# Antibody Fv variants against a bacterial DUF433 protein

The target was a bacterial DUF433 domain-containing protein: MVQPNLIIRDHEILGGTPVFAGTRVPVQTLFDYLEGGYSLQEFLDDFPTVHRDQAVGVLEQLKQMLLTQPV

The starting Fv, numbered sequentially along each chain, was: VH: QVQLVQSGAEVKKPGSSVKVSCKASGGSFAARVLSWVRQAPGQGLEYLGEVIPKIQKTNYNKKFKGRVTITADKSTSTAYMELSSLRSEDTAVYYCARLDNDDPPNEYAEQYWGQGTMVTVSS VL: DVVMTQSPLSLPVTLGQPASISCRSSQSLRLSPDDTELNWFQQRPGQSPRRLIYKVSNRDSGVPDRFSGSGSGTDFTLKISRVEAEDVGVYYCMQDLNFPATFGQGTKLEIK

Computed backbone of the complex, before any changes:
């Protein structure tokens, strides 16, 4: 199970925008990259403060939500 | 090794617009954030806004009330900053810069500034 | 916007002596225990700014070790252990924890 501390919402960090924990990188930027046709590796190369396991962890959390939703 | 080369000085009348270019060479253009900062004569530094070229995502300092437009063209490795409705207080040197501080030194973590573009707004 | 306040604004220093510049932010700049988003820039006369220090205390590539940064939370200091003639210029602190990034007013260092 992915832990809640992958993402931080702190009003003193980018006004409360959800960021990868320990970074100033908005979680939305990962999705903007993927939706724009760029790979996960390209995102990680461009935002090196985000570790692969953080980005994969967010994707796994979304996957779990979608695949295990109650009927 | 990475260079940011800006367009030349401009003299403008109040009410007009200026568009400053910033061309990257010797490295990656599309990575992360490219910033625009200005400095009025004898004054400090003021952040205008930024763009992530790969996704064309921009953020603007609200102080400029929509007068700033930042664009990027990946095919030419060139960013542009346009400031509209010019006033005399917009007289400044305008810099493009890579201001990332998230990593140890590498191609994306190194900081680079353009040489600056003087924009003079006068009647 | 986060307000960055520097002191002194003018700093005449005797060649070879230490210099110290203070910077205070209107809010904490701490992102995480090991990451506080405070940077120091140097602008020599007639040149573009250059980063000296990132994340409070990390020297950028090519920056002499006579430059050091310290501080935490809202209070930060840039020190030059022995001022050299090439150190003349204006020094700025900057935060980029919150958008827009904001700069201190600048401290003009001169050799007296």

All structures and binding outcomes described here were predicted by computer, and none was measured.

## CDR-H3 and CDR-L1

Round 1 introduced VH D103I/P104G into CDR-H3. VH Asp103 had rested against target Pro48, while VH Pro104 had no steady contact. The variant came out ahead in the prediction and became the incumbent. Both new residues only grazed the target, but neighboring VH Asp102 traded its salt bridge with target Arg24 for packing on target Phe47 and hydrogen bonds to Thr49. Glycine may have let the loop resettle, though neither mutation was tested alone.

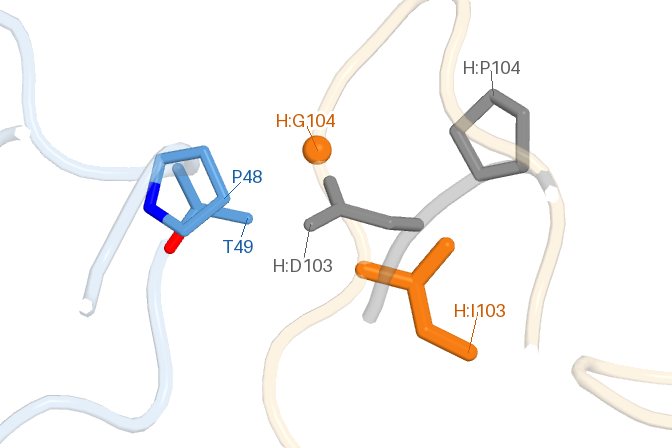
VH D103I/P104G near target Pro48 and Thr49, with the old binder laid onto the new pose, old side chains gray, new ones orange and target residues blue. Only one of the repeated predictions is pictured each time, with dashes for its possible hydrogen bonds; the text counts only contacts that most of the models share.

Round 2 tried VH D102P/E107D, replacing the aspartate that engaged target Phe47 and Thr49 and a glutamate lying against target Pro48. The modelled interface deteriorated. VH Pro102 held no steady contact and the shorter VH Asp107 hardly reached the target, although VH Ile103 gained some packing. Proline's lack of hydrogen-bonding side-chain atoms probably contributed.

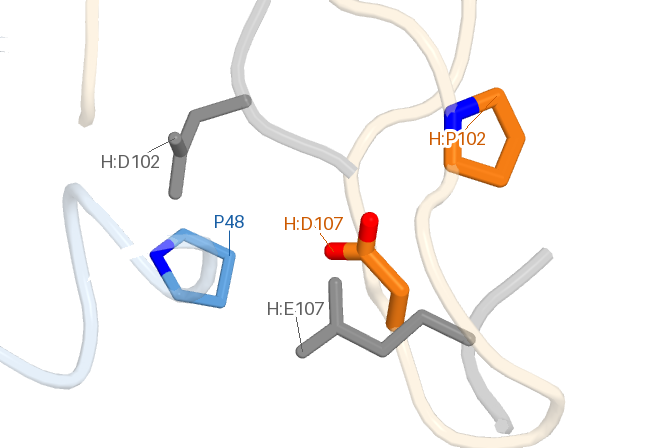
VH D102P/E107D beside target Pro48, with the old binder laid onto the new pose.

Round 3 paired VH D102L, at the same aspartate, with VL Q27N in CDR-L1, where glutamine had touched target Glu12 and hydrogen-bonded to its backbone. This pair came out behind. VH Leu102 packed against target Arg24 and Phe47 without bonding to Thr49, and VL Asn27 bonded to target Glu12 but lost the backbone interaction. Nonpolar contact seemed a poor exchange for those hydrogen bonds.

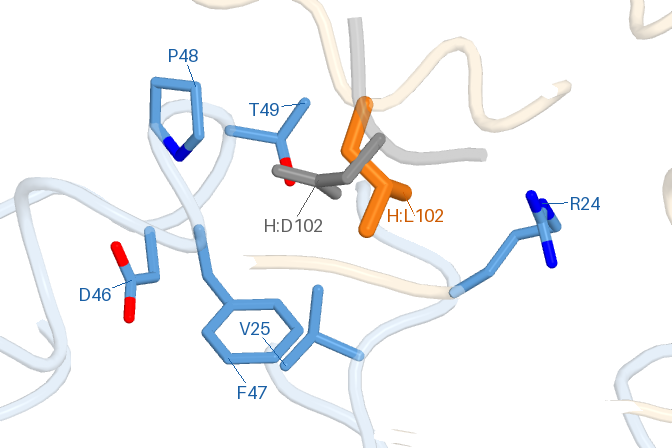
VH D102L among target Arg24, Phe47 and Thr49.

In round 4, VH E107L and VL Q27R altered the residues touching target Pro48 and Glu12, respectively. The prediction put the variant behind the incumbent. VH Leu107 still met target Pro48, and VL Arg27 formed a salt bridge with target Glu12 in place of the backbone bond and packing. Surface salt bridges compete with water, so this one may not have repaid the loss.

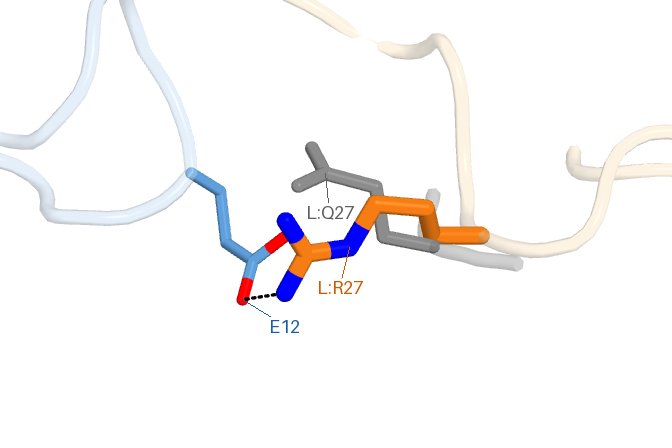
VL Q27R next to target Glu12.

Round 5 combined VH D102I/G104I with VL L31S. VH Asp102 had engaged target Phe47 and Thr49, VH Gly104 had skimmed target Pro48 and Thr49, and VL Leu31 had covered a target patch formed by Ile13, Gly22, Thr23 and Arg24. The variant fell far behind. It could not be placed reliably on the target, so lost leucine packing and a crowded CDR-H3 were only possible explanations.

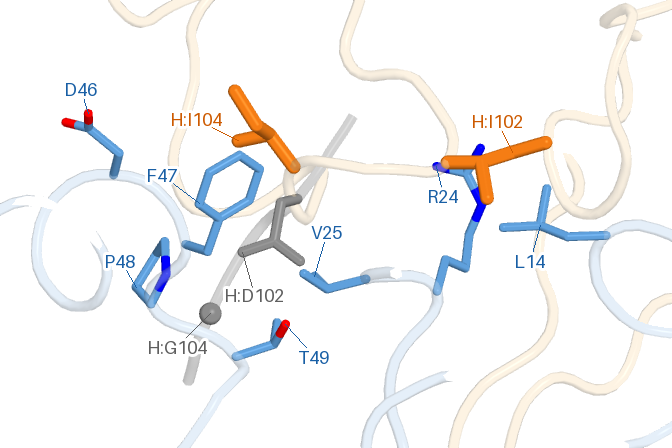
VH D102I/G104I laid onto the earlier pose, near target Arg24 and Asp46 through Thr49.

## CDR-H2 and CDR-L1

Round 6 tested VH I52T in CDR-H2 with VL P33E. VH Ile52 had brushed target Phe47, and VL Pro33 had no regular partner. The modelled interface deteriorated. Neither new residue made steady contact, and VH Ile55 came away from target Tyr38. Such small contact changes explained little, although loop shape might have suffered.

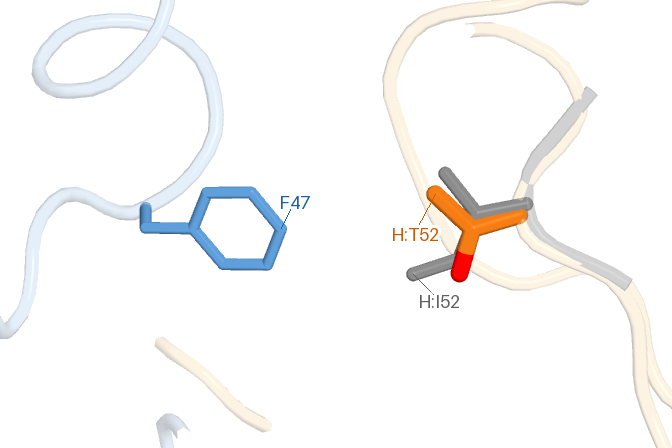
VH I52T beside target Phe47.

Round 7 made VH I103L and VL L31F, changing a marginal contact with target Thr49 and the leucine over the target's Ile13 patch. The result came out far behind in the prediction. VL Phe31 kept the leucine's partners and VH Leu103 grazed target Pro48, but VH Asp102 lost its hold on target Phe47 and Thr49. Either the bulkier ring or the altered branching could have shifted the fit.

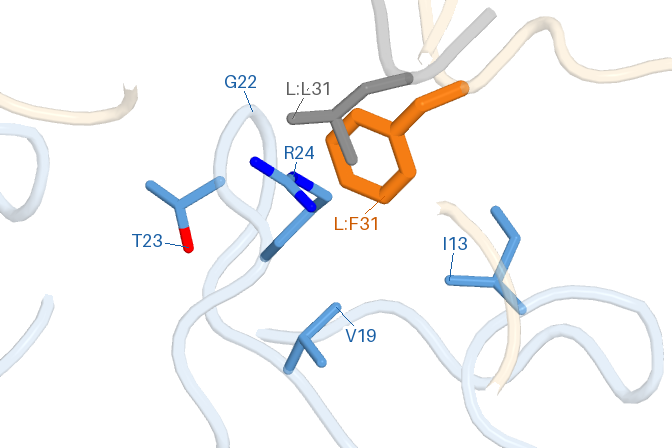
VL L31F against target Ile13, Gly22, Thr23 and Arg24.

## CDR-H1 and the VL loops

Round 8 brought together VH A31G/D102P and VL N98L. VH Ala31 in CDR-H1 had lightly touched target Tyr33 and Asp46, VH Asp102 had bonded to target Thr49, and VL Asn98 in CDR-L3 had hydrogen-bonded to the target backbone at Glu12, Leu14 and Gly15. The prediction placed this variant far behind, with no dependable pose. A leucine side chain cannot reproduce the amide's bonds, a plausible cost, but VH D102P had also been part of the setback in round 2.

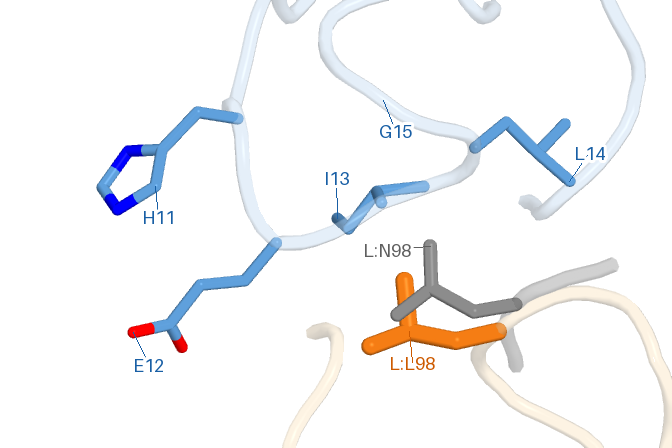
VL N98L alongside target His11 through Gly15.

In round 9, VH A31N and VL S32N/F99L changed residues that scarcely reached the target: VH Ala31 near target Tyr33 and Asp46, VL Ser32 near target Gly22, and VL Phe99 near target Leu14. The modelled interface improved, and all three mutations were carried forward.

VH Asn31 hydrogen-bonded to target Asp46, VL Asn32 bonded to the backbone of target Gly22, and VL Leu99 settled against target Leu14. VL Asn98 also gained a bond to the backbone of target His11. Together these apparently outweighed some contacts lost by VH Asp102 and Glu107.

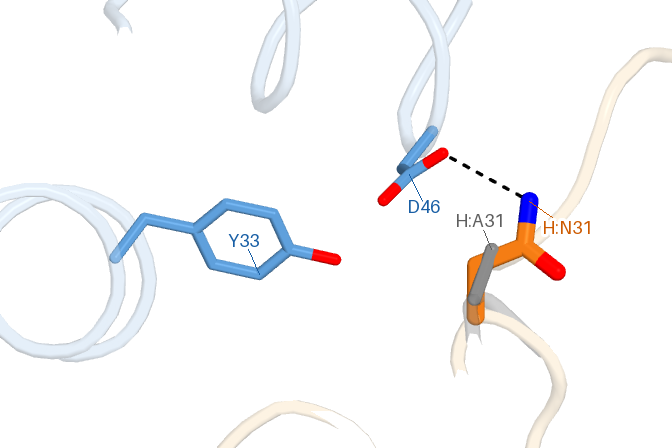
VH A31N near target Tyr33 and Asp46.

## Around target Arg24

Round 10 applied VL N32S/E37D, undoing the asparagine bonded to target Gly22 and shortening the glutamate that lay along target Arg24. It came out behind the new incumbent. Both smaller side chains made only glancing contact, and VL Asn98 lost its bond to the backbone of target Glu12. Since charge was conserved, insufficient reach was the likelier cause.

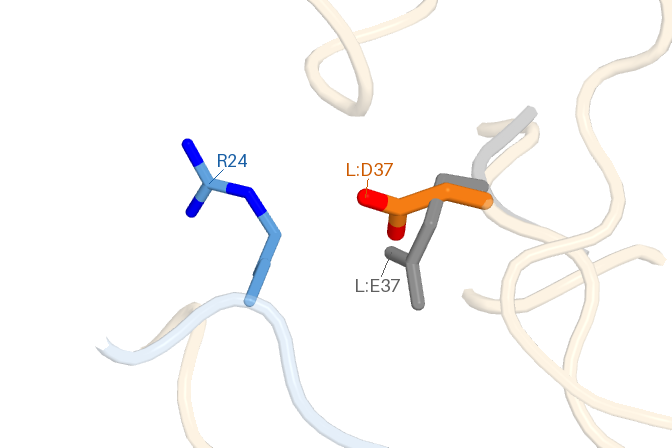
VL E37D beside target Arg24.

Round 11 joined VH K57S to VL E37Q. The lysine had only skimmed target Thr29 and Asp32, and the glutamate had leaned on target Arg24. This variant came out ahead and took over as the incumbent. VH Ser57 had no steady contact, while VL Gln37 kept the packing and added a hydrogen bond to the arginine, which VH Ile103 now touched too. VH Ile52 closed onto target Phe47. With VL Asp96 already offering the arginine a charge, a neutral amide may have suited the site, though the mutations were not separated.

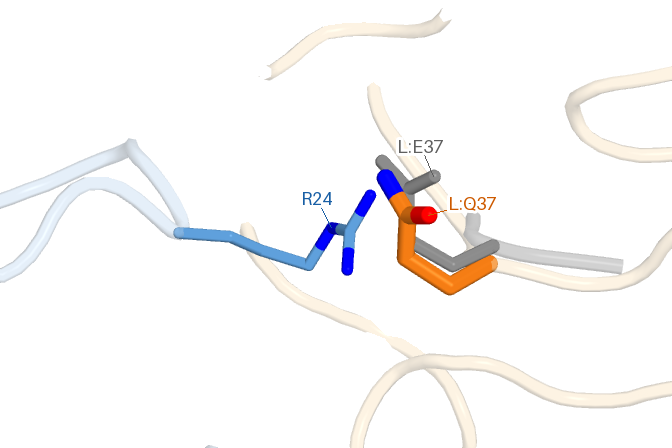
VL E37Q beside target Arg24.

Round 12 made VL D96T/N98T. VL Asp96 had held target Arg24 through a salt bridge and its own backbone, while VL Asn98 had touched target Glu12 and bonded to the target backbone at His11 and Gly15. The modelled interface deteriorated sharply. VL Thr96 retained only the backbone bond, VL Thr98 bonded to the target backbone at Leu14 and Gly15, and CDR-H3 loosened. Losing a countercharge to the arginine was a likely contributor.

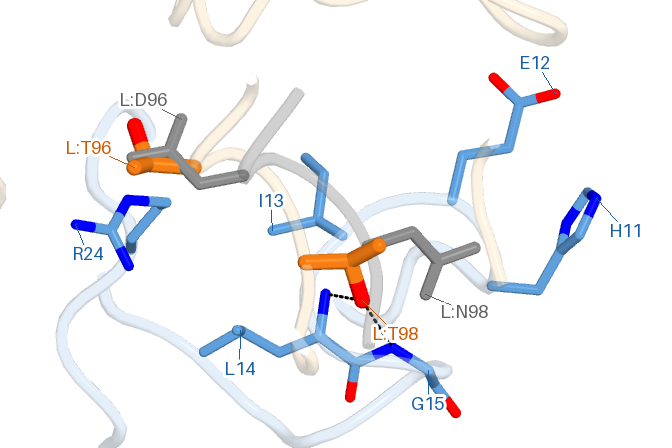
VL D96T/N98T with target Arg24 and His11 through Gly15.

Round 13 tried VL L31Q/L99D on the leucines covering the target's Ile13 patch and Leu14. The variant landed far behind in the prediction, and no trustworthy pose emerged. Polar groups would presumably have paid to shed water against these largely nonpolar surfaces, with little in return.

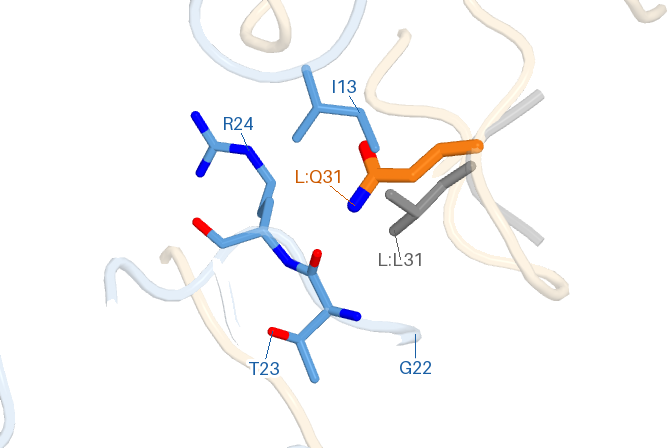
VL L31Q among target Ile13, Gly22, Thr23 and Arg24.

Round 14 combined VH N31F/N101T with VL Q37L. VH Asn31 had bonded to target Asp46, VH Asn101 had grazed target Arg24, and VL Gln37 had bonded to that arginine. The prediction was about level, so the incumbent stayed. VH Phe31 lost steady contact, VH Thr101 remained marginal, and VL Leu37 kept only the packing. VH Arg32 moved against target Asp46 and VH Asp102 rearranged its contacts, perhaps compensating.

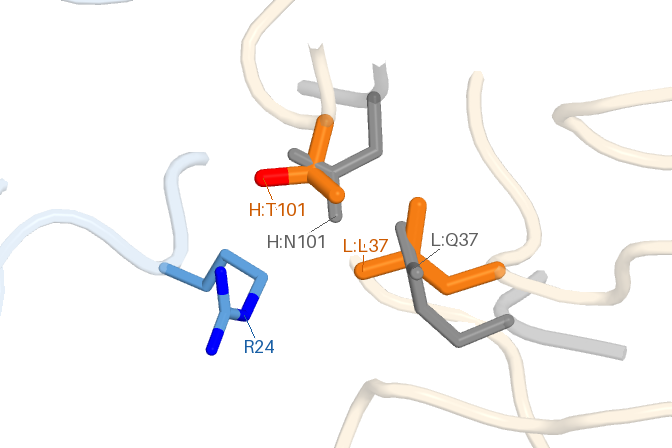
VL Q37L and VH N101T around target Arg24.

## The target's helical face and neighboring loops

Round 15 tested VH I55Y with VL L97F. VH Ile55 had nestled against target Asp32, Tyr33 and Tyr38, while VL Leu97 had touched target Ile13 and shared a backbone hydrogen bond with target Leu14. The pair came out far behind. No reliable pose was available, but one or both rings may have been too large for sites that accommodated aliphatic side chains.

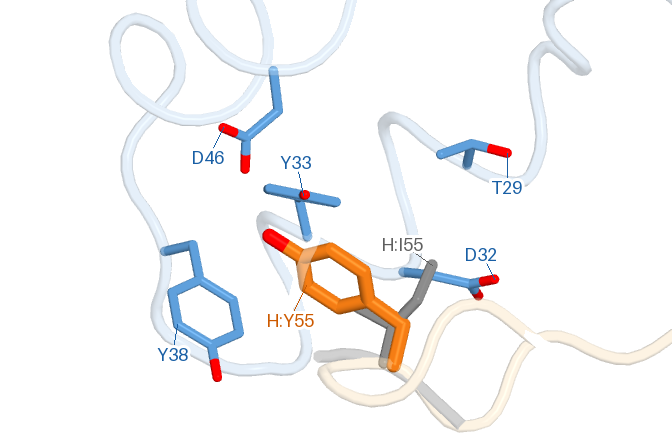
VH I55Y laid onto the earlier pose, near target Asp32, Tyr33 and Tyr38.

In round 16, VH G104E replaced the glycine skimming target Asp46 through Pro48, and VL L31E replaced the leucine on the target's Ile13 patch. The modelled interface deteriorated greatly, leaving the pose uncertain. One carboxylate might have been repelled by target Asp46, and the other was probably a poor substitute for nonpolar packing.

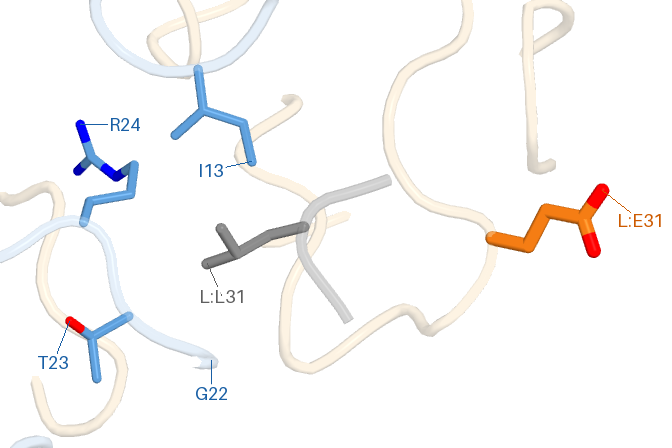
VL L31E laid onto the earlier pose, near target Ile13, Gly22, Thr23 and Arg24.

Round 17 made VH Q56G/N106S, at positions without steady contacts, along with VL Q37L at the glutamine bonded to target Arg24. The variant roughly tied with the incumbent and was not kept. VL Leu37 again packed without a hydrogen bond, and the new VH residues stayed off the target. VH Ser57 gained a bond to target Asp32 as VH Asn31 let go of target Asp46. Alongside round 14, this suggested that reaching the arginine mattered more at VL position 37 than bonding to it.

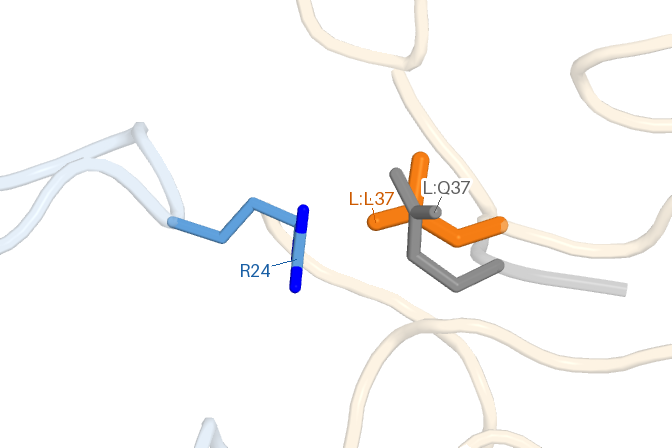
VL Q37L next to target Arg24.

## The whole interface

The best design was the incumbent from round 11, carrying VH A31N/K57S/D103I/P104G and VL S32N/E37Q/F99L. It came out far ahead of the start in the prediction, with a confidently modelled interface.

Its sequence was: VH: QVQLVQSGAEVKKPGSSVKVSCKASGGSFANRVLSWVRQAPGQGLEYLGEVIPKIQSTNYNKKFKGRVTITADKSTSTAYMELSSLRSEDTAVYYCARLDNDIGPNEYAEQYWGQGTMVTVSS VL: DVVMTQSPLSLPVTLGQPASISCRSSQSLRLNPDDTQLNWFQQRPGQSPRRLIYKVSNRDSGVPDRFSGSGSGTDFTLKISRVEAEDVGVYYCMQDLNLPATFGQGTKLEIK

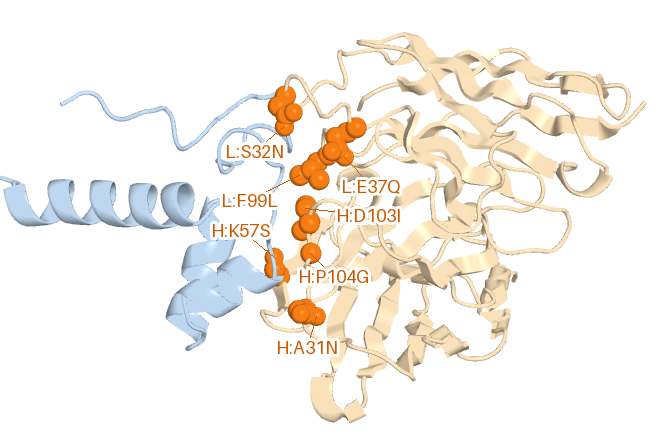
The whole complex, with the target pale blue, the binder pale orange and side chains that differed from the start as orange spheres.

The predictions favored medium-sized aliphatic side chains on the target's nonpolar patches: VL Leu31 and Leu97 at target Ile13, VL Leu99 at target Leu14, VH Ile55 at target Tyr33 and Tyr38, and VH Ile52 and Ile103 at target Phe47. Around target Arg24, they favored salt bridges from VL Asp96 and VH Asp102, with glutamine or leucine at VL position 37.

The preferred design met the target's exposed backbone with amides at VL Gln27, Asn32 and Asn98. It engaged target Asp46 through VH Asn31 and the never-varied VH Lys54, and kept VH position 104 small.

Because mutations always came in groups, individual blame remained uncertain. Still, the predictions argued most strongly against variants that put aromatic or polar residues at VL position 31, bulky rings at VH position 55 and VL position 97, or an acid at VL position 99, and against those that replaced VH Gly104, VL Asp96 or VL Asn98.